# Minibinder variants against an archaeal tetrahydropyridine dicarboxylate N-acetyltransferase

The binder covered a largely hydrophobic surface, made of helices and neighbouring loops and strands, on an archaeal 2,3,4,5-tetrahydropyridine-2,6-dicarboxylate N-acetyltransferase. All structures were predicted, and each outcome came from comparing modelled interfaces rather than from measurement.

Target sequence: MVKMKRRLQITKASGKNSLHQWWRVKCPFFTAINYCVVCLAKKMPSLTLKNILLRSIEVKIGRDASIAPDVDIDFLYPELIEIGENAIIGYGATILAHEFLIDEYRTGKVIIGKDALIGAKAIILAGVKIGKGARVGAGSVVCEDVKENSFVAGLPAREIRKG

Starting binder, a helical protein of 81 residues: DNYGSSEDGAEEGARALLLLFLSSGSEEIMRLFLEAMAKKVKMKEVFELLVESLLSLEGLSEETKKLLIKVKKEVKKKIFN

Predicted structure:
């Protein structure tokens, strides 16, 4: 295999734009509740309370994980997101566990490893695993797994090595 | 195709659902929504913070805000004693 692939579950749309059909896959009440919680968590100054809020909608968050302000957590599939112990999620980062396309809908579990650092405004796509101790540069878009203790950056993110 | 859109419109849909559940004109729908919220978050203090954030939503009438405050008190008493 030349390139790592994301772990995605793919469902074909029923002949309409898949975004218009999201209510068929998630309960509207719980989706609205999840959205409220994510919006409040983005503004919550207490790191402890923020983690409690996000855990209440089934985001898996390890001990001492630090989530900066304005982080967007996927509110449709928060239960597919795992943030490891002592990980740092930088200001304004986005963690997605789903993708709506014109003719299909995708979901994928996201795992952010222990001690990982997600740079400010980075975007983590559905189905990506960030290895233990890995670092994601600010503003990067991560479309594939990141090895333990490696550094990736860019759009799309690629491993950065000392030459 | 590349990867899906990072701004797919689910947020706009979720906001519209929030307004629908709060401004439907049905006290029963609002009560069911707030009860589900209270049971989901399980902590009285978190529930109150969430309802306070709902009161700050643009688009709510003053009548809806008054009803939201009333229903919040009733749900809090029912779920958290």
């Amino acid at each position: 295999m030349v390139k790592m692939k994301r772990r995605l579950q793919i469902t074909k749309a029923s002949g309409k734009n898949s975004l218009h059909q999201w209510w068929r896959v998630k309960c509207p009440f719980f989706t609205a509740i999840n959205y409220c919680v994510v919006c409040l968590a983005k503004k919550m100054p207490s790191l402890t309370l923020k983690n409690i809020l996000l855990r209440s909608i089934e985001v898996k968050i390890g001990r001492d994980a630090s989530i900066a302000p304005d982080v967007d957590i996927d509110f449709l599939y928060p239960e597919l997101i795992e943030i490891g112990e002592n990980a740092i999620i930088g200001y304004g980062a986005t963690i997605l566990a789903h993708e709506f396309l014109i003719d299909e809908y995708r979901t994928g579990k996201v795992i952010i490893g222990k001690d990982a650092l997600i740079g400010a405004k980075a975007i983590i796509l559905a189905g990506v695993k960030i290895g233990k101790g890995a670092r994601v540069g600010a503003g990067s878009v991560v479309c594939e797994d990141v090895k333990e203790n490696s550094f990736v950056a860019g759009l799309p993110a690629r491993e950065i090595r000392k030459g | 195709d590349n990867y899906g859109s990072s701004e797919d419109g689910a947020e706009e849909g979720a906001r519209a659902l929030l307004l629908l559940f709060l401004s439907s004109g049905s006290e029963e729908i609002m009560r069911l929504f707030l009860e589900a919220m209270a049971k989901k978050v399980k902590m009285k203090e978190v529930f109150e913070l969430l309802v306070e954030s709902l009161l700050s939503l643009e688009g709510l009438s003053e009548e809806t805000k008054k009803l939201l405050i009333k229903v919040k008190k009733e749900v809090k008493k029912k779920i958290f004693n």

Each variant was made from the best design so far, called the reference, and compared with it. Changes always refer to binder residues.

Variant 1. Ala14 to Thr and Arg15 to Phe in helix 1 were combined with Leu32 to Asn and Phe33 to Trp in helix 2. The variant was expected to be a much weaker binder, and it could not be placed reliably on the target. In the reference, Ala14 lay against target Tyr35 and Phe75, Arg15 hydrogen-bonded to that tyrosine, and Leu32 and Phe33 both covered target Phe29. Losing the hydrogen bond, adding polarity or crowding the surface could each have contributed.

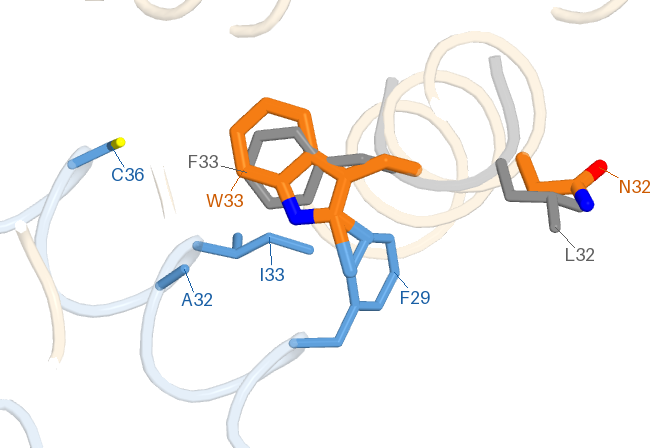
Phe33 to Trp and Leu32 to Asn near target Phe29, Ala32, Ile33 and Cys36, with old side chains gray, new ones orange and target residues blue. Here and below, any dashes link polar atoms that lie close in one sampled model; only those that persist from model to model count as bonds in the text.

Variant 2. The changes were Gly4 to Ser in the N-terminal loop, Asp8 to Glu and Leu17 to Phe in helix 1, and Leu67 to Gln in helix 4. Predicted binding was essentially unchanged. Phe17 kept the leucine's contacts with target Trp22 and Pro28 and added Trp23, while Glu8 lost the aspartate's contact with target Leu19 and hydrogen bond to His98. Ser4 and Gln67 made no lasting contact. Gain and loss may have cancelled, or neither mattered much.

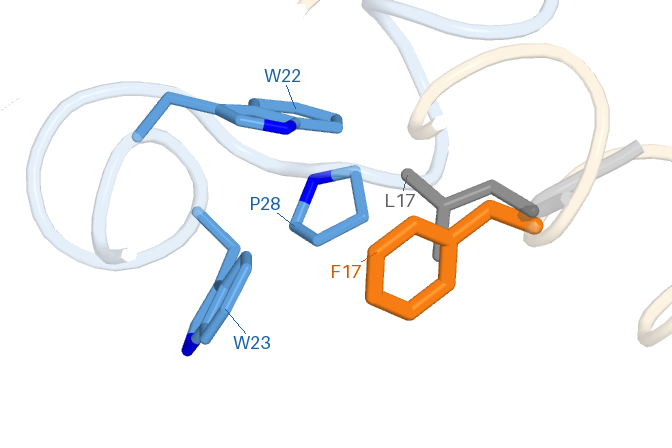
Leu17 to Phe beside target Trp22, Trp23 and Pro28.

Variant 3. Gly9 to Met, in helix 1, left the modelled interface about as good as before. The glycine had only grazed target Leu19, and the methionine found no steady partner, so its hydrophobic side chain apparently went unused.

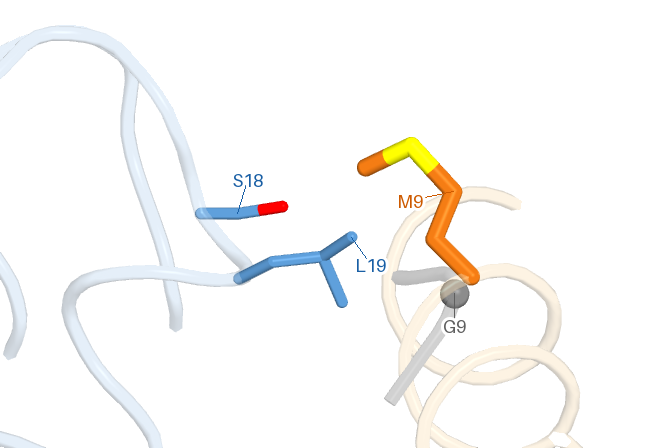
Gly9 to Met near target Ser18 and Leu19.

Variant 4. Tyr3 to Met, in the N-terminal loop, was about level with the reference by the score. The tyrosine had rested against target Arg6 and Leu125, and the methionine retained only Leu125. The aromatic ring seemed dispensable here.

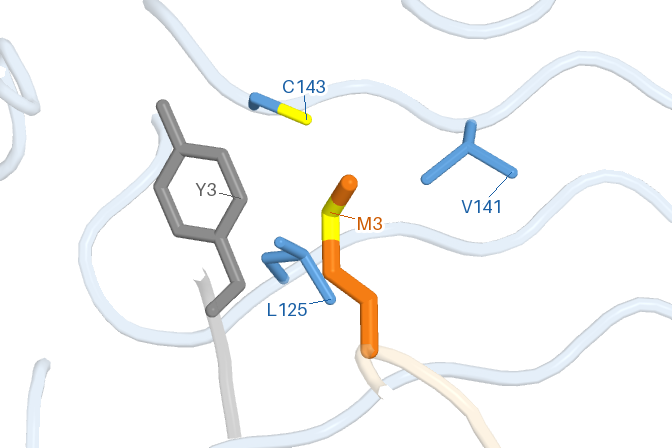
Tyr3 to Met near target Leu125, Val141 and Cys143, with the old binder laid onto the new pose.

Variant 5. Leu18 to Phe in helix 1, together with Met43 to Lys in the loop after helix 2, was predicted to destabilize the complex severely. No dependable binding position emerged. Leu18 had fitted against target Ala32, Tyr35 and Cys36, where a rigid ring may have lacked room. Met43 had only brushed target Ile52, but a charge beside that hydrophobic residue could also have hurt.

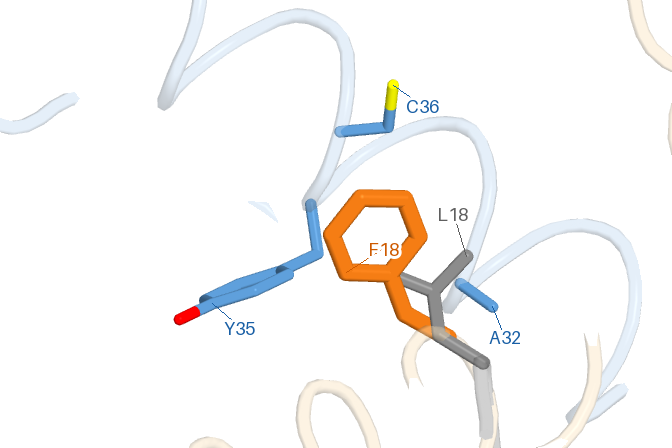
Leu18 to Phe with target Ala32, Tyr35 and Cys36.

Variant 6. Asn2 to His, in the N-terminal loop, was predicted to boost binding, and the variant became the reference. The asparagine had scarcely reached target Arg106, and the histidine made no steady contact, so the position's own contacts did not explain the gain. Binder Glu7 newly met target Leu96, perhaps because the N-terminal segment settled differently.

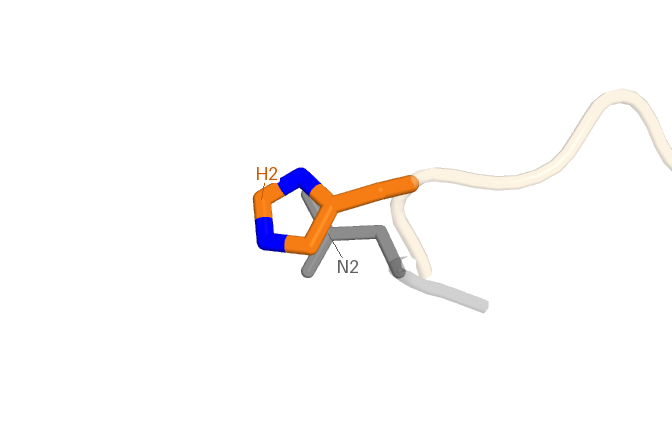
Asn2 to His, with no target residue close enough to be drawn.

Variant 7. With Leu50 to Met and Leu54 to Ala, both in helix 3, the modelled interface deteriorated sharply. Leu50 had covered target Cys36, Val37 and Leu40, whereas methionine gave up Leu40 for Ile33. Ala54 lost the leucine's contact with target Cys36, and binder Leu18 slipped off target Ala32. Both new residues were nonpolar, which suggested that shape and volume mattered as well as hydrophobicity.

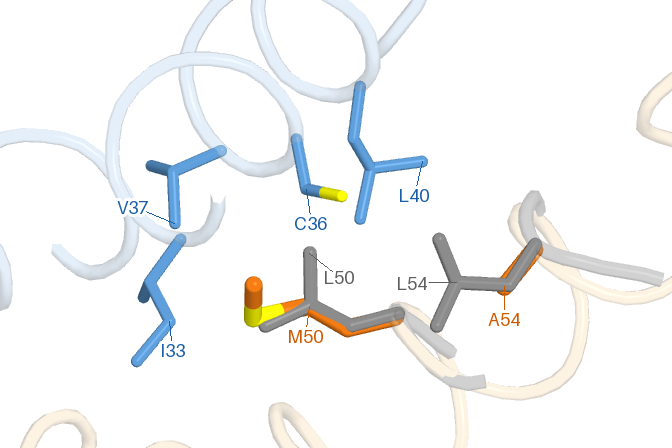
Leu50 to Met and Leu54 to Ala near target Ile33, Cys36, Val37 and Leu40.

Variant 8. Ala10 to Leu, Glu11 to Ala and Ala14 to Glu in helix 1 came with Leu50 to Glu in helix 3. The set was predicted to diminish binding greatly, and the binder's placement became uncertain. Ala10 had been a marginal contact, but Glu11 had hydrogen-bonded to target Tyr35, which alanine cannot do. Ala14 had faced target Tyr35 and Phe75, and Leu50 the patch around target Val37. Carboxylates would probably be costly to bury at either site, though no change was isolated.

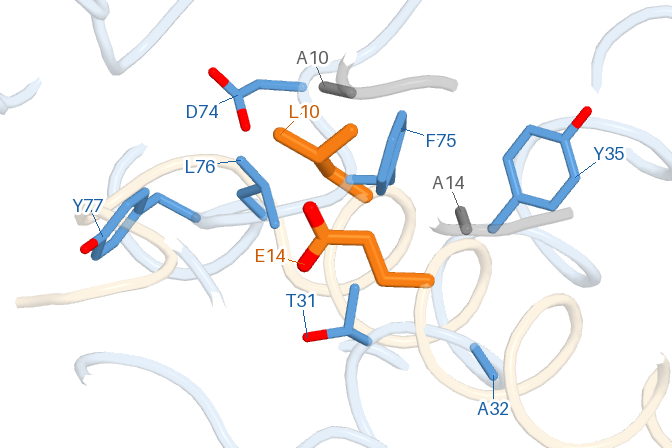
Ala14 to Glu and Ala10 to Leu near target Tyr35, Phe75 and Leu76, with the variant laid onto the earlier design's pose.

Variant 9. Phe21 to Leu, in helix 1, was expected to give a weaker binder. The ring had spanned target Pro28, Phe29 and Ala32, while leucine reached only Phe29. Binder Met37 gained target Cys36, but binder Leu17, Leu32 and Leu54 lost target Trp22, Phe29 and Cys36, respectively. The broad aromatic face probably both covered this patch and helped seat the surrounding residues.

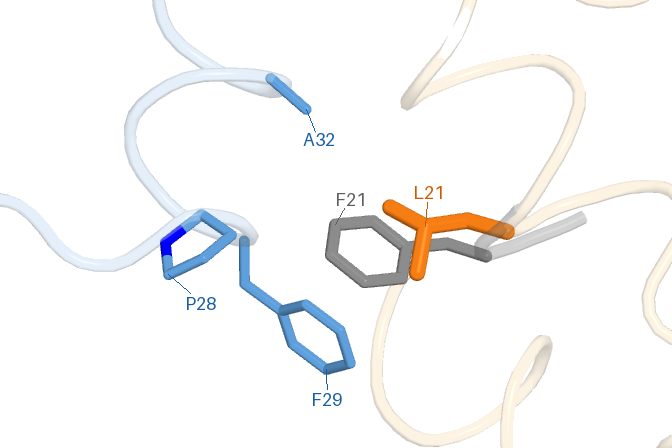
Phe21 to Leu against target Pro28, Phe29 and Ala32.

Variant 10. Ser5 to Phe and Leu17 to Tyr in helix 1 were joined by Phe33 to Ile and Lys40 to Leu in helix 2. The result was far inferior by the score and had no trustworthy docked arrangement. Ser5 had made no steady contact, and Leu17 had touched target Trp22 and Pro28. Phe33 had covered target Phe29, Ala32 and Ile33, and Lys40 had lain on target Ile57 while forming a salt bridge with Glu58. Losing the ring or the charge was a plausible cause, but the changes could not be separated.

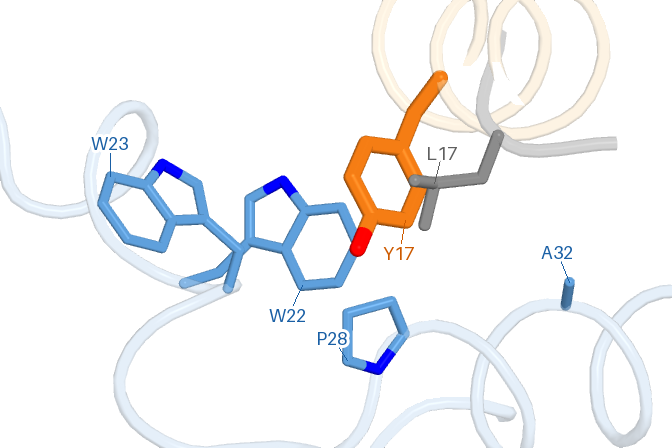
Leu17 to Tyr near target Trp22, Trp23, Pro28 and Ala32, with the variant laid onto the earlier design's pose.

Variant 11. Leu18 to Val in helix 1 and Val46 to Leu in helix 3 were together predicted to stabilize the complex, and both were carried forward. Val18 kept target Ala32 and Cys36 but released Tyr35, and Leu46 stayed on target Leu53. Binder Ala36, Met37 and Leu49 gained target Phe29, Cys36 and Leu40, respectively. Binder Leu32 left target Phe29, binder Met37 left target Ile33, and the salt bridge to target Glu58 disappeared. Trimming one side chain and lengthening the other may have let the helices settle more snugly.

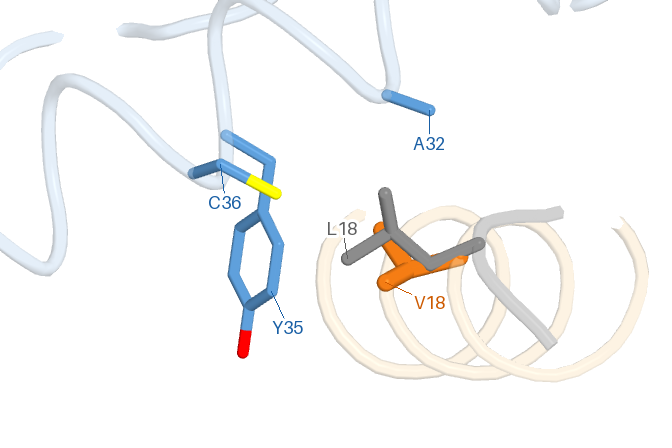
Leu18 to Val with target Ala32, Tyr35 and Cys36.

Variant 12. Gly9 to Arg in helix 1, paired with Leu50 to Arg in helix 3, was expected to make a far weaker binder. The prediction offered no convincing position for it. Gly9 was peripheral and had tolerated methionine, so the likelier cause was a long, charged side chain where Leu50 had met target Cys36, Val37 and Leu40.

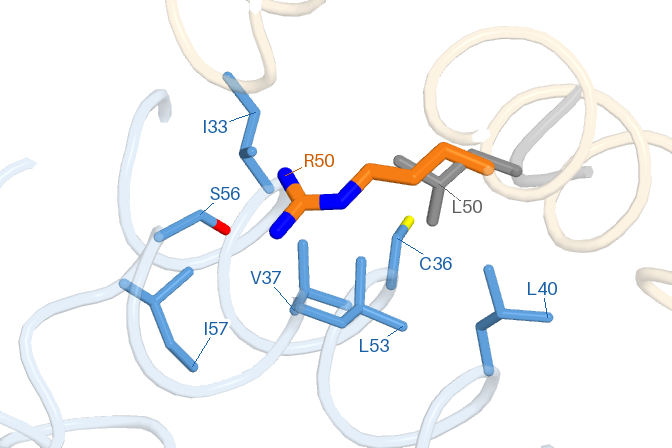
Leu50 to Arg near target Cys36, Val37, Leu40 and Leu53, with the variant laid onto the earlier design's pose.

Variant 13. The changes were Arg15 to Lys and Val18 to Ile in helix 1, Lys40 to Arg in helix 2, and Leu46 to Lys in helix 3. The modelled interface deteriorated greatly, and the binder shifted. Lys15 lost the hydrogen bond to target Tyr35, Ile18 traded target Ala32 for Tyr35, and Lys46 brought a charge against target Ile52 and Leu53. Binder Glu7, Met37 and Leu49 lost target Leu96, Cys36 and Leu40, respectively. Arg40 added packing, a hydrogen bond to target Asn34 and a salt bridge with Glu58, and some earlier contacts returned, but these gains evidently did not compensate.

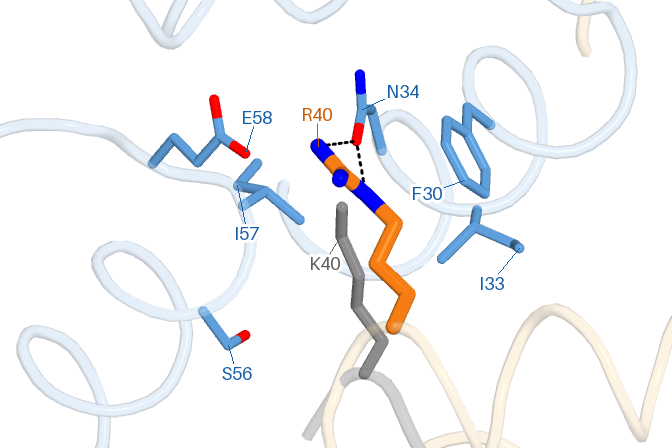
Lys40 to Arg among target Phe30, Ile33, Asn34, Ile57 and Glu58.

Variant 14. Glu7 to His and Leu17 to Tyr in helix 1 were combined with Leu49 to Met and Ser53 to Met in helix 3. The variant was predicted to boost binding and became the reference. His7 added target Phe75 to the existing Leu96 contact, Tyr17 kept target Trp22 and Pro28, and Met49 extended from target Leu40 to Met44. Where Ser53 had made no steady contact, methionine lay across target Cys36, Cys39, Leu40 and Lys43. Binder Ala10 also gained target Phe75. Wider nonpolar coverage was a likely explanation, with the credit shared. Tyr17 was thus unlikely to have been solely responsible for the outcome of variant 10.

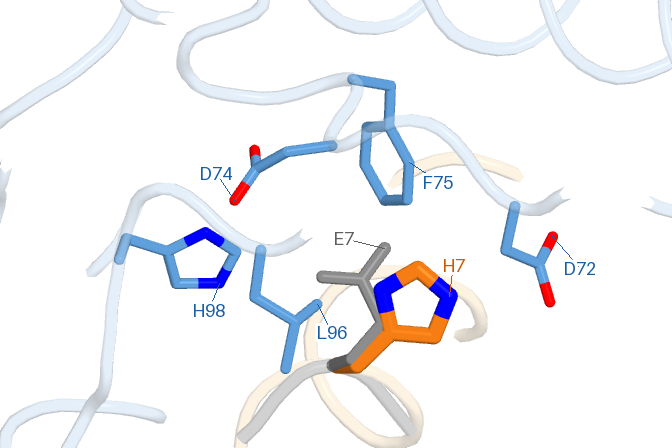
Glu7 to His near target Asp72, Asp74, Phe75, Leu96 and His98.

Variant 15. Ala14 to Phe, in helix 1, was predicted to destabilize the complex. The ring kept target Tyr35 and Phe75 and added Trp22 and Thr31, but its neighbours suffered. Binder Ala10 lost target Phe75, binder Tyr17 lost target Trp22, and binder Glu11 lost its hydrogen bond to target Tyr35 and approached the like-charged Asp72. The extra bulk probably wedged helix 1 out of its close fit.

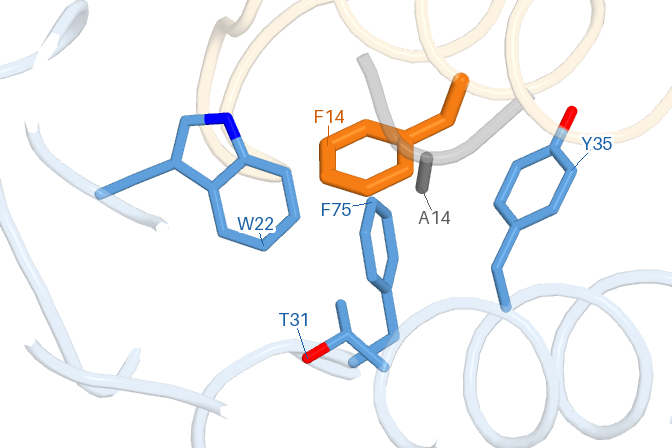
Ala14 to Phe among target Trp22, Thr31, Tyr35 and Phe75.

Variant 16. Ala10 to Val, in helix 1, made no clear difference to predicted binding and was not kept. Valine retained target Phe75 and Leu76 and also reached Trp22 and Phe100. The site apparently had room for a small branched side chain, though the added contacts brought no benefit.

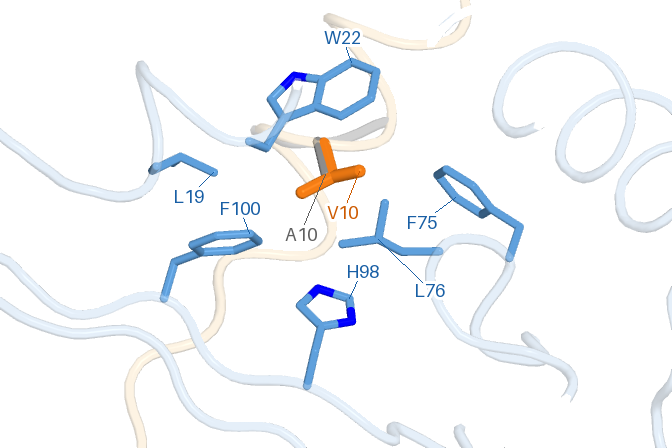
Ala10 to Val near target Trp22, Phe75, Leu76 and Phe100.

Variant 17. Tyr3 to Asn and Gly4 to His, both in the N-terminal loop, gave a design comparable to the reference by the score. Asn3 gave up the tyrosine's contacts with target Leu125 and Val141, while His4 met target Ile123 where glycine had only skimmed Leu96. As in variant 4, the loop seemed tolerant of replacement.

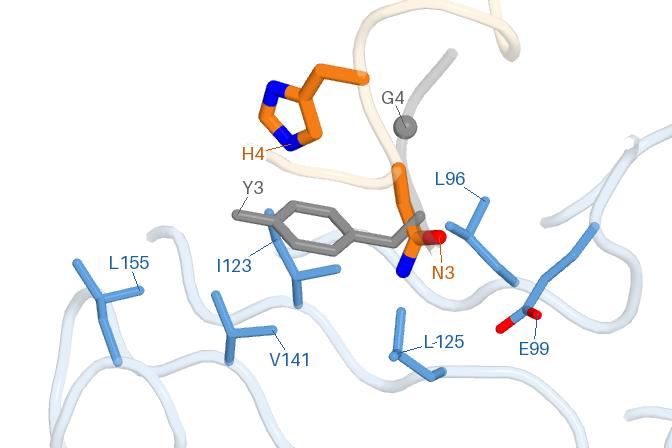
Tyr3 to Asn and Gly4 to His near target Leu96, Ile123, Leu125 and Val141.

The best design was variant 14, which carried Asn2 to His, Glu7 to His, Leu17 to Tyr, Leu18 to Val, Val46 to Leu, Leu49 to Met and Ser53 to Met. It was expected to be a much stronger binder than the starting design, and its interface was modelled with confidence.

Final sequence: DHYGSSHDGAEEGARAYVLLFLSSGSEEIMRLFLEAMAKKVKMKELFEMLVEMLLSLEGLSEETKKLLIKVKKEVKKKIFN

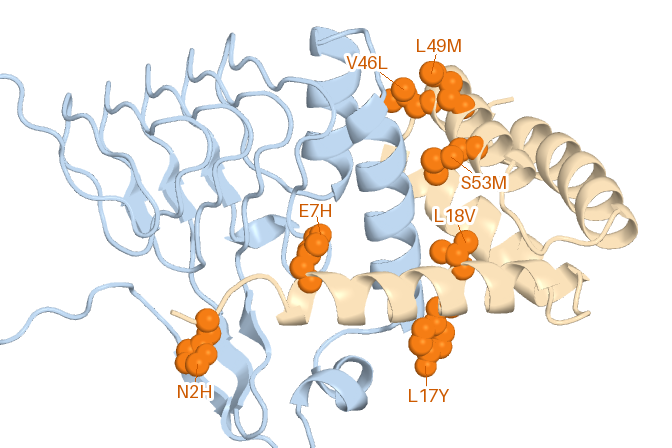
The whole final complex, with the target pale blue, the binder pale orange and side chains that differ from the start as orange spheres.

Overall, the predictions favored closely fitted nonpolar side chains along the target's helical surface from Pro28 to Met44. Binder position 21 did better with phenylalanine than leucine over target Pro28, Phe29 and Ala32, and position 14 did better with alanine than phenylalanine against target Tyr35 and Phe75. Those were the clearest preferences at the interface, because each was tested alone.

Grouped changes gave less certain support to a compact Val18 against target Ala32 and Cys36, an aromatic Phe33 beside target Phe29, and Leu46 on target Leu53. They also favored binder Leu50, flanked by methionines at 49 and 53, over target Cys36 and Leu40, along with binder His7 and Tyr17 in helix 1. Binder Glu11 and Arg15 supplied hydrogen bonds to target Tyr35, and every variant that replaced either was predicted to bind far more weakly, always with other changes present. Binder positions 3, 4 and 9 appeared permissive, and the salt bridge to target Glu58 dispensable. The predictions argued against charges at binder positions 14, 46 and 50, large rings at 14 and 18, and extra contacts gained by displacing well-seated neighbours.